The target is adenylyl-sulfate kinase from Shewanella, an enzyme of sulfate activation. Its sequence is: MTGQVIWITGLPGAGKTTFSCALIERLSVAGMKTIHLDGDALRQVFSNQDYSQTGRLALAMQYAKLAGLLAGQGAHVVISTVSMFHQIHEWNRLNLPGYFEVFLNPPFEELKRRNQKGLYHGIDAHNLELALGMAPEFPKEPDLKLDNTNLDEFKIGVETVTRHCLTVFGASHD

The binder is a 68-residue minibinder that starts as: MRRKRRFSEGGGEEFLAFIASLFKVSNAEKVRLLKEAYRDGLISKAQFQFLRPIFHYPGIEVDEDDDQ

Co-folded model of the target and the binder:
């Protein structure tokens, strides 16, 4: 009766929420209910206003622990978050039930074109830390890595994760 | 003085411990404990709204008023 955690990560503008919602819809059609944790919404839940590296790391650990708690009770969790710390990714892989890590990694020029929330105005690949407030620690060993730059790649990615989720779901209900 | 403190003021561990405690009790007790925690200022409105659908899933019925 153990659930699973699908951790969808990427820089702002990488399409994390869009990917998560598409996945959740596919799982719902197949009869699998999920809990969606979104990093922006969760910041209010944890009341963490410390945007320093220390504060961001503490918040990321809270997200991971919440996901693990819910999955430990049998929930199927889809979480969309930046939370780019190697420490967190390593902890997740060791501690979260059914952990599957999706890294959405569009080329920087595509992120700049999307310019989510104006974050990339005046930014290039050499000063990305200025947009993010810290240097990101990109996942080293994601279970799935996508550039997420076109609809076919997106659909194939969502289908891949959907099949994974349903395989885990069928196994836990045997 | 020491005022009531939100669970999140302890770095989130108390909030997580509260959530864990809810899984250990009946569905009726979950609803009662959530309402008490919110009334007593131990969880925020955002935390209450976040937890309600989790602990009503699947299909916990709540006939009482939830918010003021």

The site is a largely hydrophobic patch formed by target helix residues L42, V45, F46, L66, L69 and L70 and strand residues I35 and L37, bordered by polar side chains such as Q62 and K65. The binder covers it with F15, L16, I19, A20 and F23 from helix 1, and Q47, F50, I54 and Y57 from helix 3. Each round makes substitutions in the working design, the best binder so far. All structures and binding effects here are predicted by computation, not measured in a laboratory.

Round 1 makes L16A and P58D, and computed binding goes down. Binder L16 rests against target F46, K65 and L66, whereas alanine only grazes F46, and binder I19 and A20 lose their hold on target L69. Position 58 has no lasting contact in either form, so lost hydrophobic packing is the likelier cause.

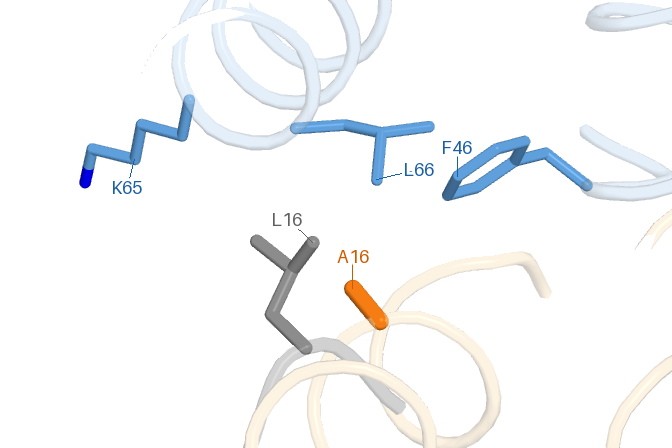
L16A beside target F46, K65 and L66, with the old side chain gray, the new one orange and target residues blue. These views use one predicted model apiece and draw its polar contacts as dashes; the text goes by what most predictions agree on, which may be fewer bonds.

With I19T and F50L in round 2, predicted binding is essentially unchanged, and neither is kept. Threonine still meets target L69, while leucine keeps target L42 and V45 but gives up L37 and L66. The backbone hydrogen bond from binder G11 to target Q62 also goes. New contacts may compensate: binder A46 reaches target V45, and binder Y57 meets target I35 and bonds to the K33 backbone.

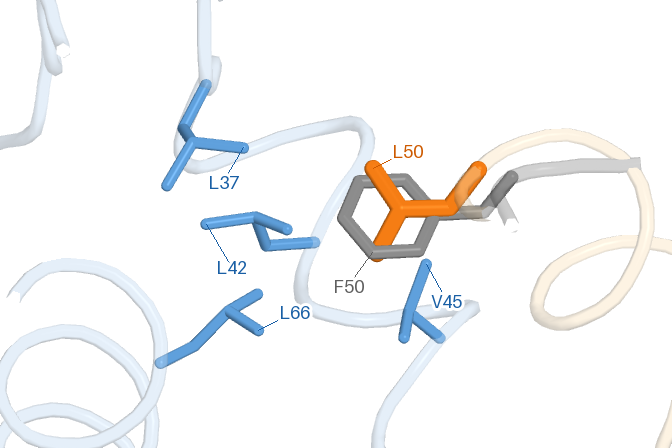
F50L among target L37, L42, V45 and L66.

Round 3 pairs E13Y with Q47I and comes out far behind in the prediction. Binder E13 forms a salt bridge with target K65, and binder Q47 both touches target V45 and hydrogen-bonds to its backbone. Tyrosine lacks the charge and isoleucine the amide, but the variant cannot be placed reliably, so neither loss can be singled out.

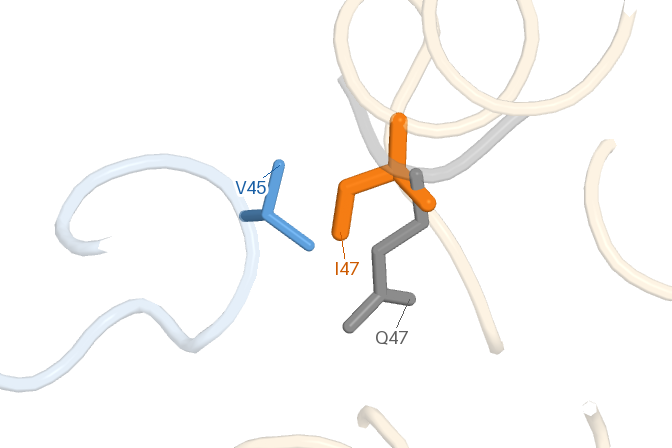
Q47I next to target V45.

In round 4, G11E and I19W make the design much less likely to bind, by the model. Glutamate may constrain the glycine loop that bonds to target Q62, and tryptophan may be too bulky for isoleucine's place against target L69. Both ideas are conjecture, since the modelled complex is uncertain.

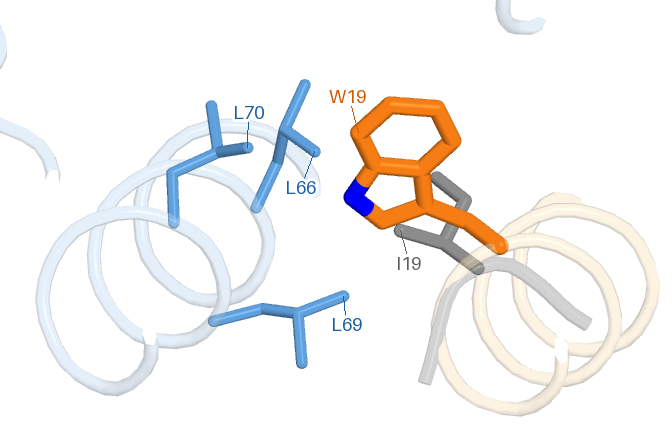
I19W near target L66, L69 and L70.

Round 5 combines Q47I with Y57Q, and predicted binding is greatly reduced. The substitutions remove the amide that bonds to target V45 and the ring that lies against target K33, and no dependable binding arrangement emerges. Q47I now features in two large losses, which suggests that its hydrogen bond matters without proving it.

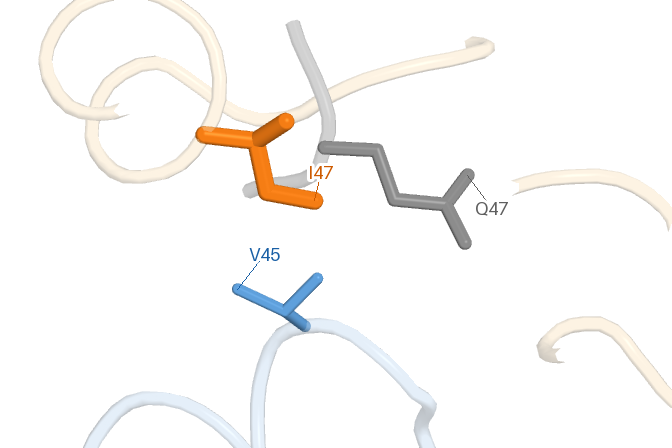
Q47I alongside target V45.

F15V and L16M follow in round 6, and computed binding drops sharply. Methionine preserves leucine's contacts with target F46, K65 and L66. Valine keeps target F46 but loses V45, and the bond from binder G11 to target Q62 disappears. The ring at position 15 may be needed to span both hydrophobic residues, though methionine's flexibility could also cost something.

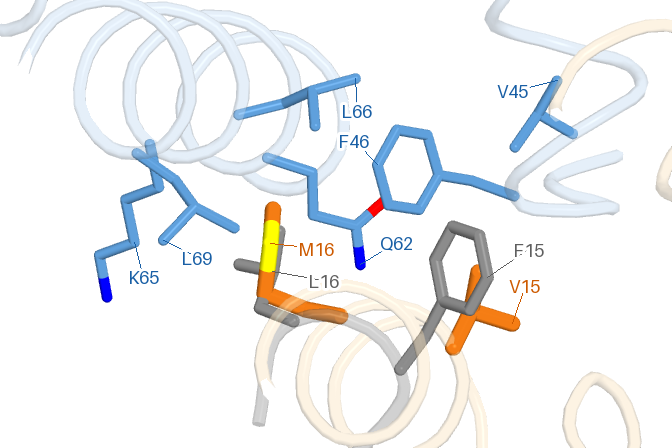
F15V and L16M with target V45, F46, Q62, K65, L66 and L69.

The round 7 variant, A20K with F50W, is predicted to bind far worse. Lysine still touches target L69, and tryptophan meets target L37, L42, V45 and L66 just as phenylalanine does. The contacts therefore do not explain the loss, although crowding or a charge beside a hydrophobic surface might.

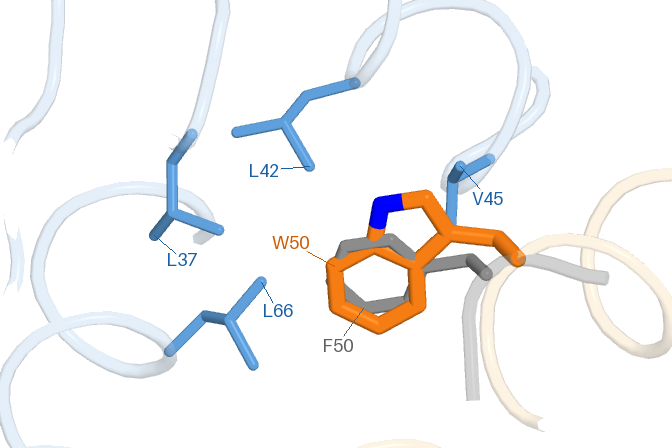
F50W among target L37, L42, V45 and L66.

Round 8 brings S44D and F50L, and predicted binding is reduced. Binder position 44 lies in a loop and makes no persistent contact before or after. Leucine again falls short of target L37 and L66, this time with no new contacts elsewhere, which may account for the difference from round 2.

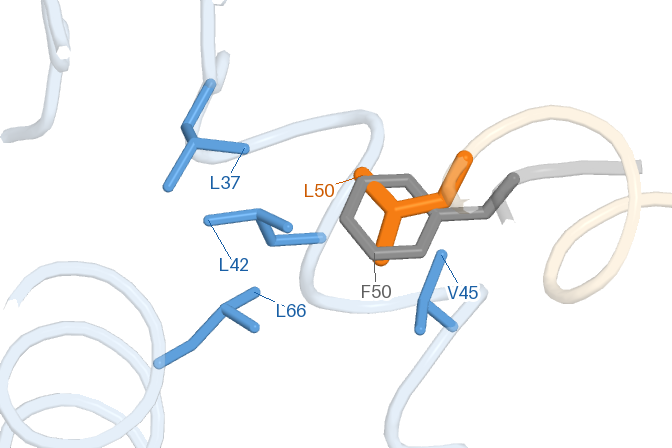
F50L facing target L37, L42, V45 and L66.

With F15M and I19W, round 9 comes out far behind in the prediction. The original side chains cover target V45, F46 and L69, but where their replacements sit is unresolved. Both variants carrying I19W behave this way, hinting that a large indole fits poorly on this part of helix 1.

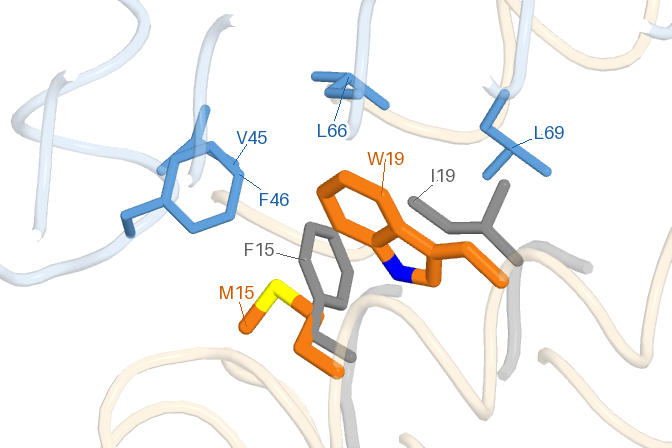
F15M and I19W near target V45, F46, L66 and L69.

Round 10 makes I43A and F50L, and the design is less likely to bind, by the model. Neither residue at loop position 43 holds the target steadily, and leucine once more loses target L37 and L66. Binder A46 gains target Q44 and V45, while binder L16 replaces A20 against target L69. These shifts apparently fail to make up for the smaller side chains.

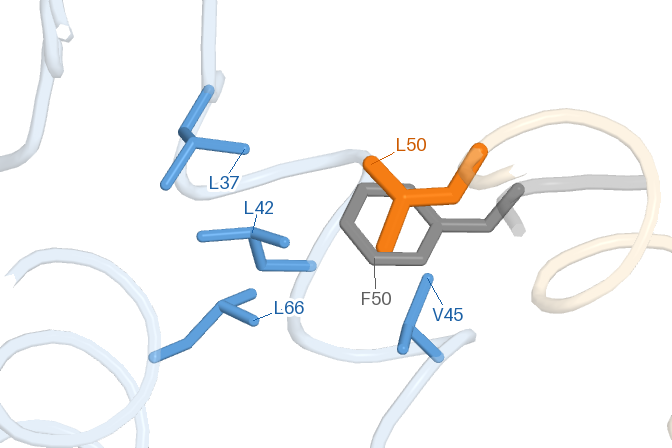
F50L set against target L37, L42, V45 and L66.

In round 11, S8L and F23T leave predicted binding about level, so the working design stays. Binder position 8 loses only a faint touch on target F46 and S47. Threonine keeps target Q73 but lets go of L70, and binder E13 takes over from G11 in hydrogen-bonding to target Q62. The ring at position 23 seems dispensable, at least in this pairing.

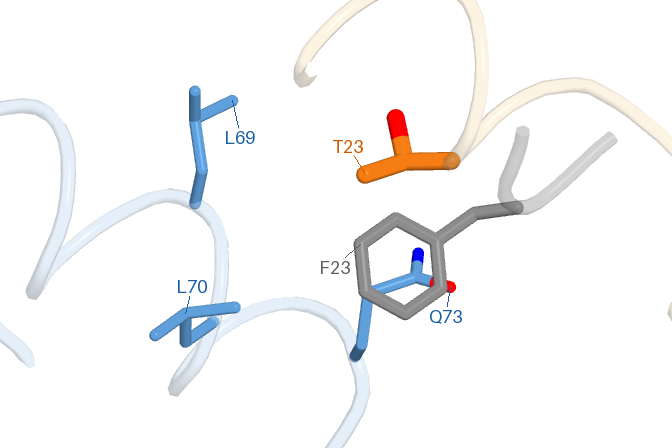
F23T beside target L69, L70 and Q73.

Round 12 introduces E13Q and I54M, and computed binding goes down. Methionine retains isoleucine's contact with target I35 and adds L70. Neutral glutamine, however, only brushes target K65, where glutamate makes a salt bridge. Losing that charge pair is a plausible cause, though the two effects are not separated.

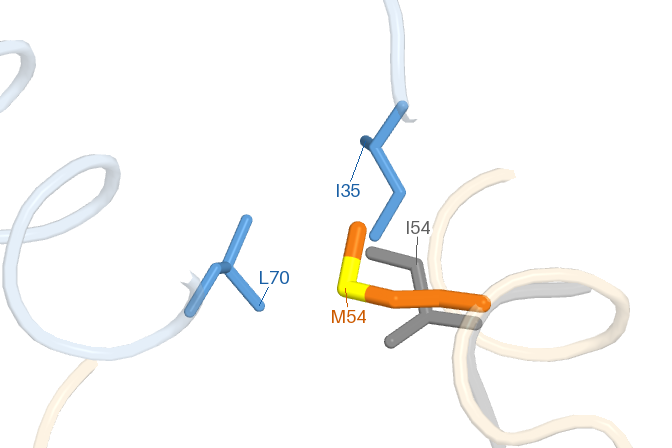
I54M with target I35 and L70.

L16F and F50W, in round 13, give a design predicted to bind worse. Both larger side chains keep the target partners of the residues they replace, but the bond from binder G11 to target Q62 is lost. Round 11 tolerates that loss with a substitute bond, so the explanation is tentative. The extra bulk, at any rate, finds no new partner.

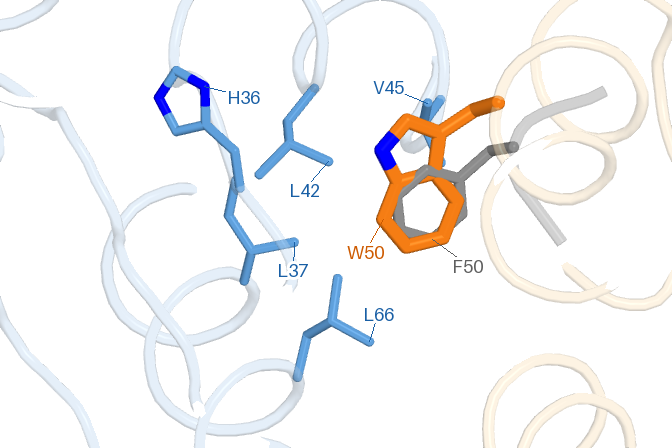
F50W near target H36, L37, L42, V45 and L66.

Round 14 tests L16E with Y57L and comes out behind in the prediction. Glutamate abandons the packing of binder L16 and merely skims target K65 and L69, despite its charge being opposite to the lysine's. Binder L57 loses target K33, and binder A20 loses target L69. A carboxylate is probably ill suited to the nonpolar surface of target F46 and L66.

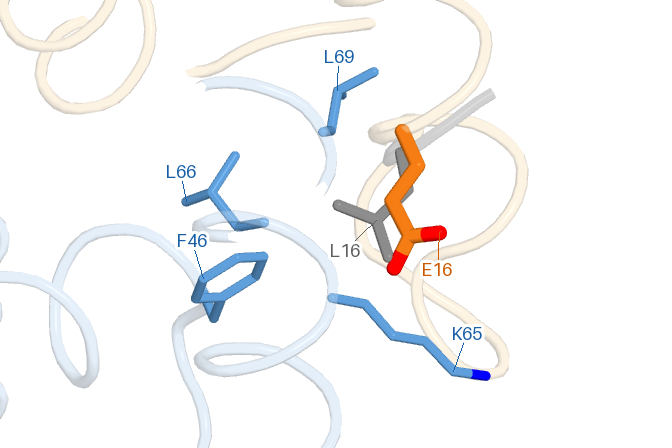
L16E beside target F46, K65, L66 and L69.

Round 15 tests A46V with Y57L, and predicted binding is improved. Binder A46 hardly reaches target Q44 and V45, whereas valine's additional methyl groups settle against both. Leucine at 57 again gives up target K33 and finds no stable partner. The new packing is thus the likelier source of the gain, although A46V is not tested alone. Both substitutions enter the working design.

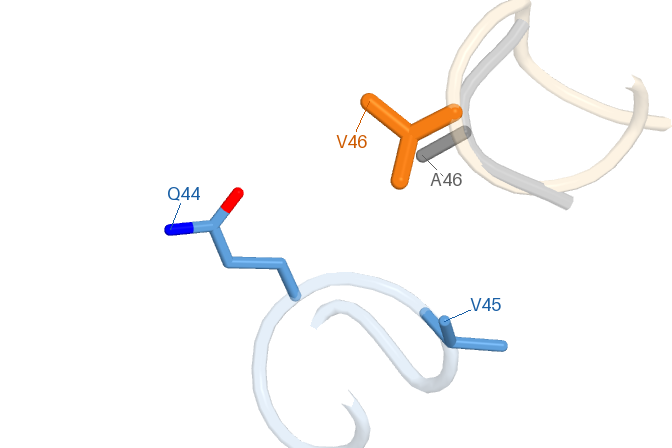
A46V next to target Q44 and V45.

In round 16, L57Y and P58F are made, and computed binding goes up. Neither L57 nor P58 engages the target steadily. The restored tyrosine lies against target K33, T34, I35 and A75, makes a backbone hydrogen bond to K33, and bonds to the backbones of K33 and H76. Phenylalanine covers target Q73 and A75. Binder L16 also gains target Q62 as G11 loses its bond there. Tyrosine does much more here than at the start, perhaps because replacing the neighbouring proline frees the backbone, but the gain belongs to the pair. Both are kept.

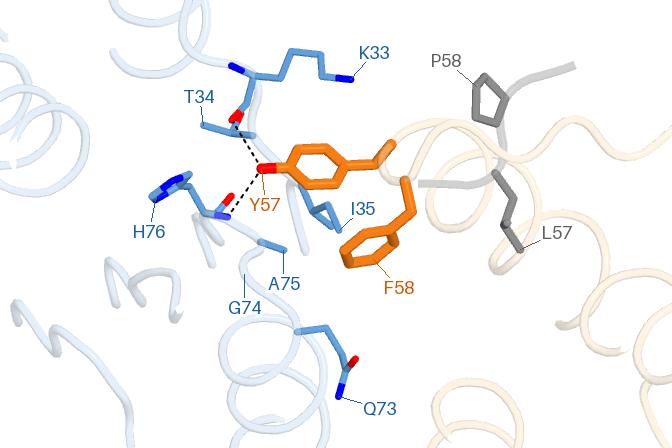
L57Y and P58F with target K33, T34, I35, Q73, A75 and H76, the old binder laid onto the new pose.

The round 16 design is the best overall. It differs from the start only by A46V and P58F, yet is predicted to bind far better, with a confidently modelled interface. Its sequence is: MRRKRRFSEGGGEEFLAFIASLFKVSNAEKVRLLKEAYRDGLISKVQFQFLRPIFHYFGIEVDEDDDQ

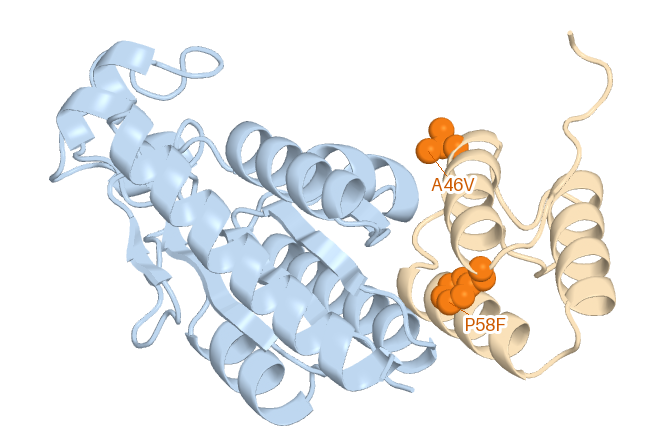
The final complex, with the target pale blue, the binder pale orange and side chains that differ from the start as orange spheres.

The predictions favor a binder that fits the hydrophobic patch closely and extends along its edges. At the centre, they favor phenylalanine at 15 against target V45 and F46, leucine at 16 against target F46, K65 and L66, and phenylalanine at 50 spanning target L37, L42, V45 and L66. Binder A20 and I54 add nonpolar contact, while position 23 appears more tolerant. The preferred polar anchors are glutamate at 13 for target K65 and glutamine at 47 for the target V45 backbone. At the edges, the favored combination is valine at 46 against target Q44 and V45, with tyrosine at 57 and phenylalanine at 58 on the target loops around K33 and A75.

Because substitutions come in pairs, the warnings are inferences. The predictions disfavor designs that remove either polar anchor, replace the ring at 15, shrink or charge position 16, put lysine at 20, or place tryptophan at 19 or 50. Designs with leucine at 50 at best break even.